The starting design is an 80-residue minibinder that lays its first helix against a cytosolic protein from Psychroflexus, with support from its third helix and a loop.

Target sequence: MGLIDKIFGKKETEESQNPSLWKKLTSTDQINVIKDLSKDKKIIIFKHSTRCGISGMVWRQFQSKVKDREDVLYFYVDILAHRDVSDALMHEFQVIHQSPQLIILDNELVVSHASHSAINAIDF

Starting design: QNAFNVAIDLANEIYYLEDKYDKETVKKKAKELAKLYGKKARLYAKSRKEKEKAAKMLKSELKGFEDKELAKELVEIFLN

In silico complex, binder last:
Amino acid sequence: MGLIDKIFGKKETEESQNPSLWKKLTSTDQINVIKDLSKDKKIIIFKHSTRCGISGMVWRQFQSKVKDREDVLYFYVDILAHRDVSDALMHEFQVIHQSPQLIILDNELVVSHASHSAINAIDF
Amino acid sequence: QNAFNVAIDLANEIYYLEDKYDKETVKKKAKELAKLYGKKARLYAKSRKEKEKAAKMLKSELKGFEDKELAKELVEIFLN
Repeated sequence: MGLIDKIFGKKETEESQNPSLWKKLTSTDQINVIKDLSKDKKIIIFKHSTRCGISGMVWRQFQSKVKDREDVLYFYVDILAHRDVSDALMHEFQVIHQSPQLIILDNELVVSHASHSAINAIDF
Repeated sequence: QNAFNVAIDLANEIYYLEDKYDKETVKKKAKELAKLYGKKARLYAKSRKEKEKAAKMLKSELKGFEDKELAKELVEIFLN
């Protein structure tokens, strides 16, 4: 660990190989944007409860699947801070709110979803 | 679904309530949810041991909950 890392705090790379790939969803208005993007890219949405141990464990395990791919975009929802976004995803895509939850979009449709530990069995 | 996942979902809802509502409202709503999720967990649990393991999962997930006495009560309601 270098001197710079000690001065500016803990490194973020230990929990993810590609931490900058995640874009945060914070507003329901963004749902239409990600639907449009899904026409050209596979959209990965990870819903995370930041105070829950199981959600954190599944999130960390999922990071091994997160790679810089030209055909994939990664989105993250903090469901404690932005429950309205999670509820809007449920209404738009007809996937019951759970956490942790993975939703995969392609061409405006849900092609796969999983919750809890089942998330780590999903390939995309 | 299994009883462990029901406990995880309940913990998520309880933390959401804590962030959204005042303490009196959290206490009321969390107890109602614990009763509902406890019934749901019992539908999936195939043994008393599975019910008890799910309650232990809930207890572990609620270690970060501010009201420690309420957390204990919620685990009891969930189990029963």

Along helix 1, binder N5, I8 and D9 gather around target H116, N12 hydrogen-bonds to target S49, and Y15 rests against target R51, C52 and L80. Acidic binder side chains pair with target R51 and R83, while helix 3 covers target I54. All structures and binding effects described here come from computation rather than measurement. Mutations always refer to the binder.

The first candidate, N5->S + D9->N, alters helix 1 where N5 leans on target H116 and D9 hydrogen-bonds to target Q98 and H116. The predicted consequence for complex formation is a large loss. No reliable pose emerges, perhaps because shortening one side chain and neutralizing the other loosens the hold on the histidine.

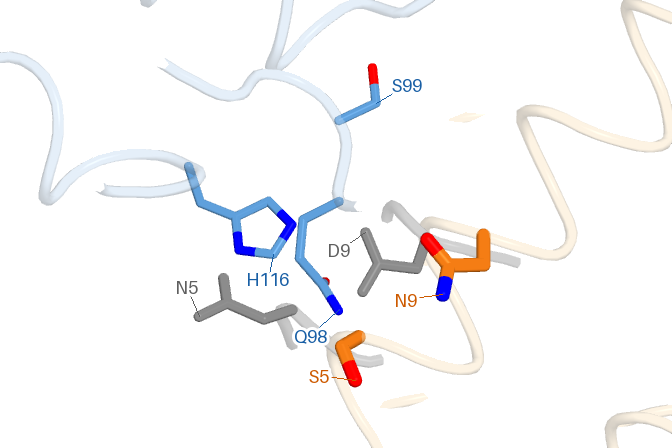
D9->N and N5->S beside target Q98, S99 and H116, with old side chains gray, new ones orange and target residues blue. In every panel, a dashed line is a polar contact in that particular model; the text goes by what most predictions agree on, which may be fewer bonds.

D9->N + Y15->R combines the same neutralization with replacement of the ring lying on target R51, C52 and L80. The takeaway is that predicted binding deteriorates sharply. The binder cannot be placed with confidence; an arginine might be repelled by target R51.

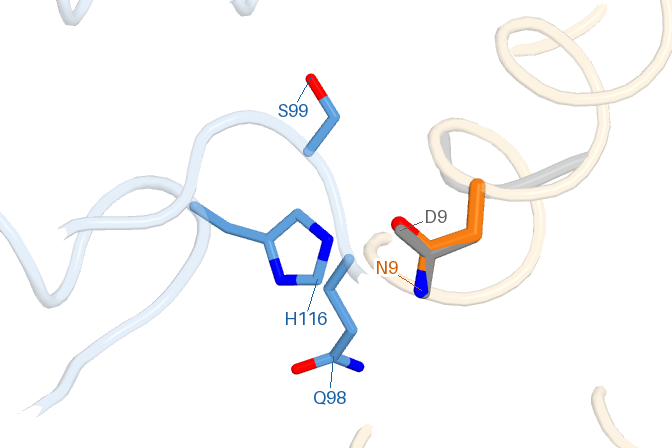
D9->N, laid onto the earlier design's pose, near target Q98, S99 and H116.

I14->L + E66->K changes a helix 1 residue and a loop residue, neither in steady contact with the target. Under this pair, predicted affinity goes up, and it becomes the best design so far. Binder L14 still makes no lasting contact and K66 only grazes target R51, so the contacts do not explain the gain.

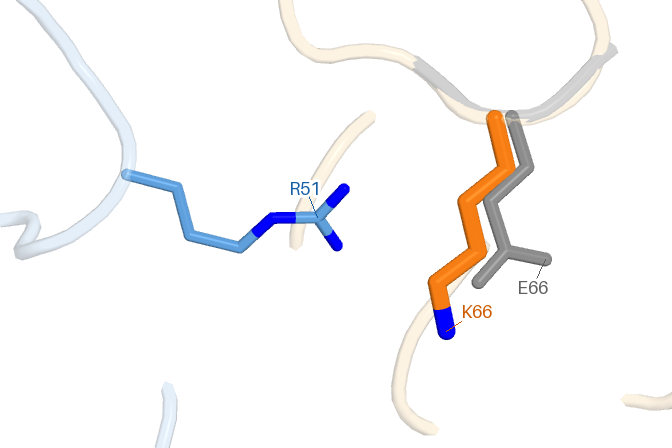
E66->K near target R51.

D9->N + E61->N changes the partner of target Q98 and H116, along with the helix 3 glutamate that hydrogen-bonds to the backbone of target G53 and I54. With the best design so far as the baseline, the pair greatly lowers computed affinity. The pose is uncertain, but asparagine may be too short to reach that backbone. D9->N is also suspect, although it has not been tested alone.

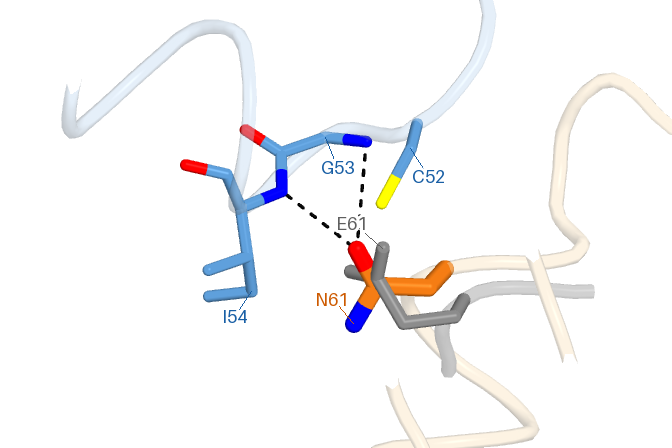
E61->N beside target C52, G53 and I54.

E13->N + Y15->N replaces helix 1's salt bridge partner for target R83 and the ring against target R51, C52 and L80. The modelled result is a large loss in complex formation. No dependable arrangement appears, plausibly because small neutral amides supply neither charge nor a broad packing surface.

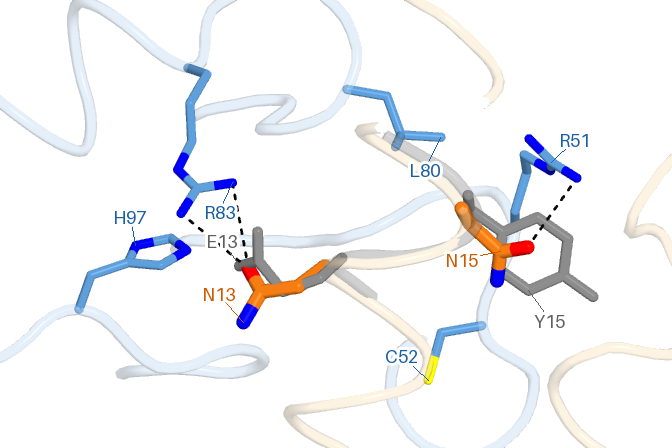
Y15->N and E13->N among target R51, C52, L80, R83 and H97.

N5->I + Y15->H puts a hydrophobic group at the contact with target H116 and a smaller ring at the tyrosine's patch around target L80. Here, expected binding deteriorates severely, leaving the pose unresolved. An aromatic ring alone may be insufficient at position 15, or position 5 may need its amide.

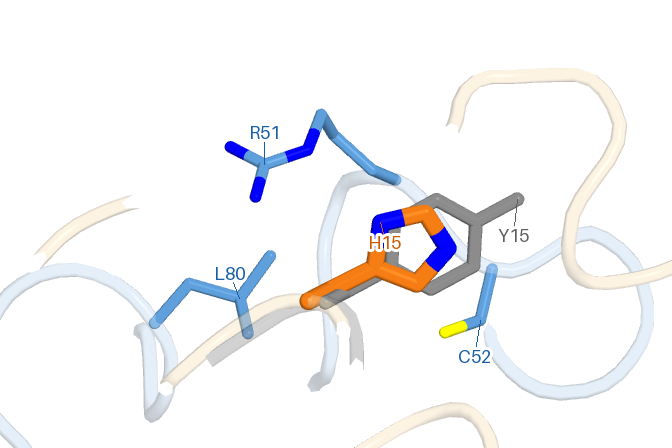
Y15->H beside target R51, C52 and L80.

Q1->A + Y15->K removes the terminal glutamine that hydrogen-bonds to target Q98 and again replaces the packing tyrosine. Under these mutations, predicted affinity falls steeply, with no convincing placement. Lysine lacks a flat face and could bring positive charge too near target R51.

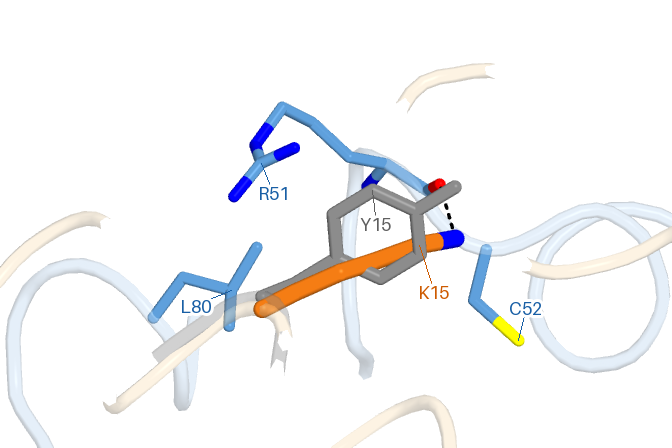
Y15->K beside target R51, C52 and L80.

E13->D + D19->S changes helix 1 acids that form salt bridges with target R83 and R51, respectively. Relative to the best design so far, this lowers predicted affinity. Binder D13 keeps its bridge and N12 gains packing against target S49, but S19 merely brushes target L80. The lost bridge to target R51 is the likelier cause, though shortening position 13 may contribute.

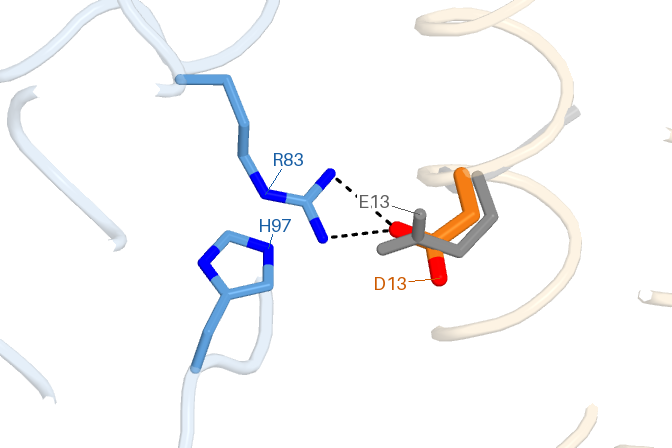
E13->D near target R83 and H97.

I8->M + Y15->E replaces the helix 1 isoleucine nestled against target I54 and H116, and the tyrosine beside target R51. The computed consequence is a large loss of binding, with no trustworthy pose. A charge complementary to the arginine apparently cannot make up for disturbing these packing residues.

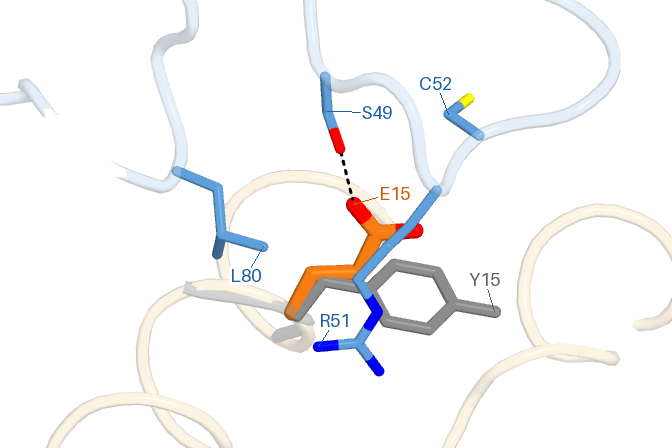
Y15->E among target S49, R51, C52 and L80.

N12->D + K66->E charges the helix 1 residue that hydrogen-bonds to target S49 and the backbone of target S99, and restores the original loop glutamate where lysine grazed target R51. The takeaway is that predicted binding improves greatly, and both mutations are carried forward.

Binder D12 forms a salt bridge with target R83, hydrogen-bonds to target S49 and H97, and packs against target S49 and S99. Binder D9 trades its hydrogen bond with target Q98 for one with the backbone of target S99, and settles against target H116. Binder E66 hardly reaches target R51. A carboxylate of nearly asparagine's shape probably suits this polar, arginine-flanked site, although the two mutations were not tested separately.

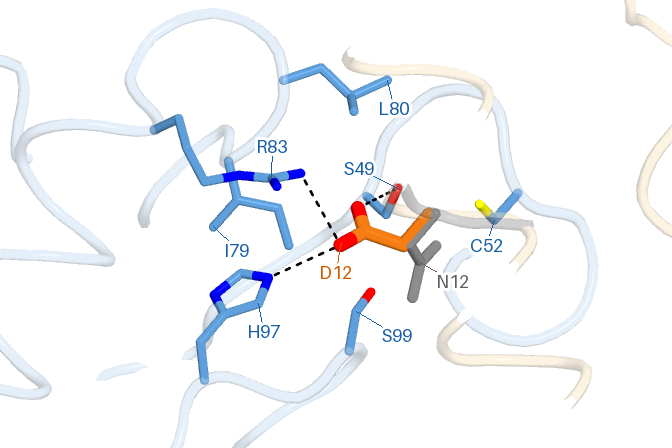
N12->D among target S49, R83, H97 and S99.

N5->H + A11->Y enlarges two helix 1 residues: N5, now hydrogen-bonded to target H116, and A11, which skims target C52. Under this pair, modelled affinity drops far below that of the best design so far. The binder finds no clear position, possibly because the rings crowd a close-fitting helix face.

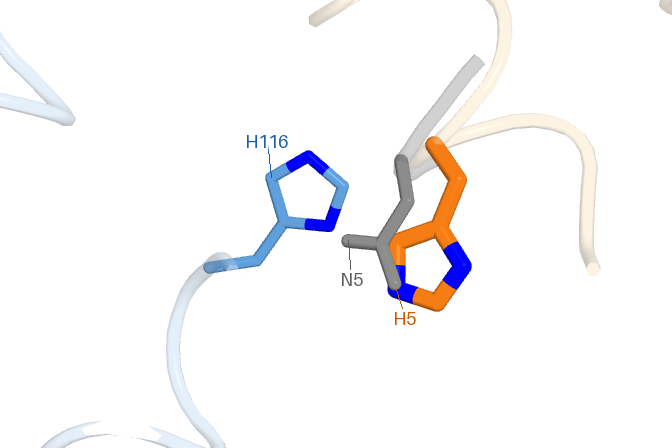
N5->H beside target H116.

Y15->S + D19->N removes the ring on target R51, C52 and L80 and neutralizes an acid paired with target R51. Against the best design so far, it sharply lowers predicted affinity. Binder S15 still touches target R51 and L80, and its backbone hydrogen-bonds to the arginine, but packing on target C52 is gone. Binder N19 makes only glancing contact. Reduced packing and the missing salt bridge probably both matter.

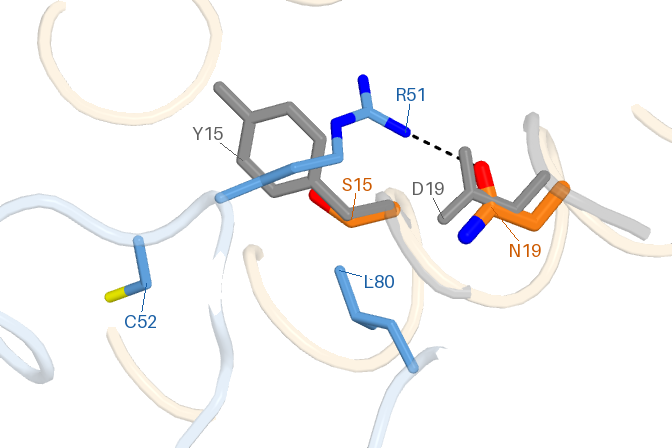
Y15->S and D19->N beside target R51, C52 and L80.

N5->P + D12->I replaces a hydrogen-bond partner of target H116 and the aspartate engaging target S49, R83 and H97. For complex formation, the prediction is a large loss, without a credible pose. Proline may disturb the start of the helix, and isoleucine cannot reproduce the aspartate's polar bonds.

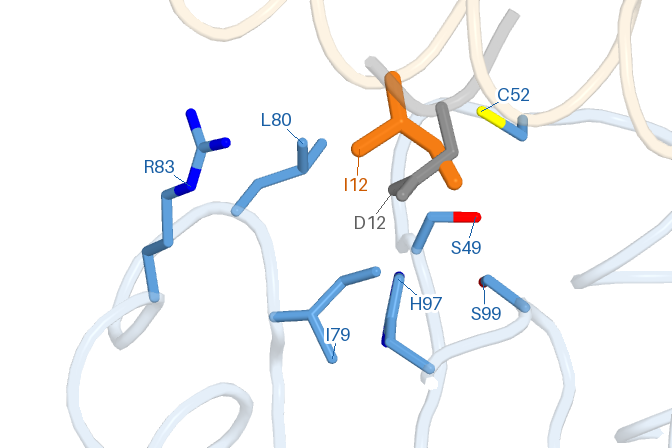
D12->I among target S49, R83, H97 and S99.

E13->M + E61->K changes the glutamates that engage target R83 and the backbone of target G53 and I54. In this case, computed binding deteriorates greatly. The binder adopts a different pose, with M13 against target K23, V33 and F75 and K61 lacking a stable partner. Losing both acids probably undermines the original site, and the new packing does not appear to compensate.

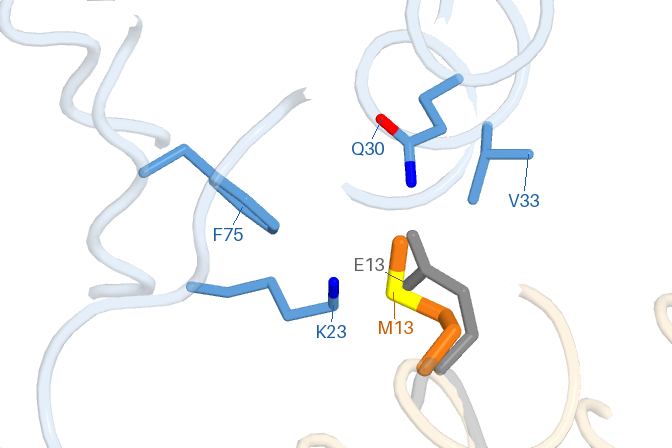
E13->M near target K23, Q30, V33 and F75, with the old binder laid onto the new pose.

Y16->K + D19->Y replaces the helix 1 tyrosine resting on target L80 and R83 and an aspartate bridging to target R51. Under these changes, expected affinity goes far down. The geometry is uncertain, but adding positive charge and removing negative charge likely works against the target's arginines.

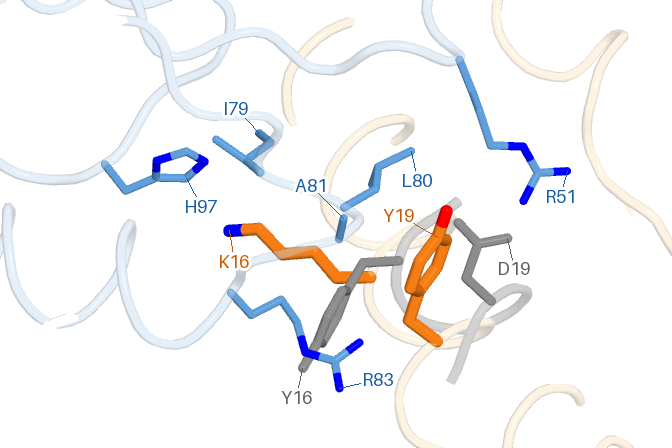
Y16->K and D19->Y near target R51, L80 and R83.

D12->L + D19->W substitutes hydrophobic groups for the aspartates paired with target R83 and R51. Compared with the best design so far, this greatly lowers predicted affinity and yields no settled pose. Added bulk seems a poor substitute for charge pairing here.

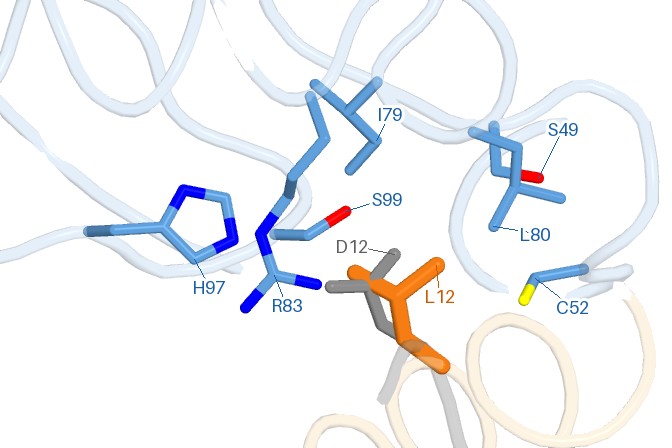
D12->L among target S49, R83, H97 and S99.

The best design overall carries I14->L + N12->D, with position 66 back at its original glutamate. It is predicted to bind far better than the start, through a confidently modelled interface.

Final design: QNAFNVAIDLADELYYLEDKYDKETVKKKAKELAKLYGKKARLYAKSRKEKEKAAKMLKSELKGFEDKELAKELVEIFLN

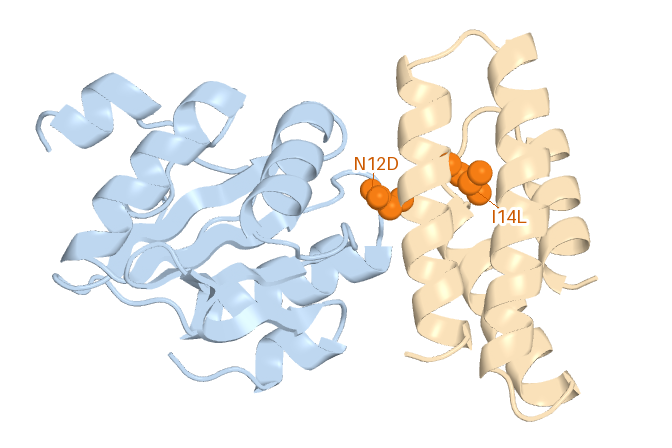
The whole final complex, with the target pale blue, the binder pale orange and the changed side chains, D12 and L14, as orange spheres.

The predictions favor a helix that offers this target acids beside broad packing surfaces. Aspartate at binder position 12 suits the site formed by target S49, R83, H97 and S99. An acid at binder position 13 also pairs with target R83, while binder E18 and D19 pair with target R51. Binder Y15 and Y16 cover the region around target L80, and binder I8 and M57 supply hydrophobic contact with target I54. Compact polar side chains, binder N5 and D9, hydrogen-bond to target H116, and the longer binder E61 reaches the backbone of target G53 and I54.

The predictions disfavor removing the interface acids, replacing the tyrosines, placing positive charge on helix 1 opposite the target's arginines, or making position 12 hydrophobic. Because every candidate changed two residues, this overall pattern is better supported than the contribution of any single position.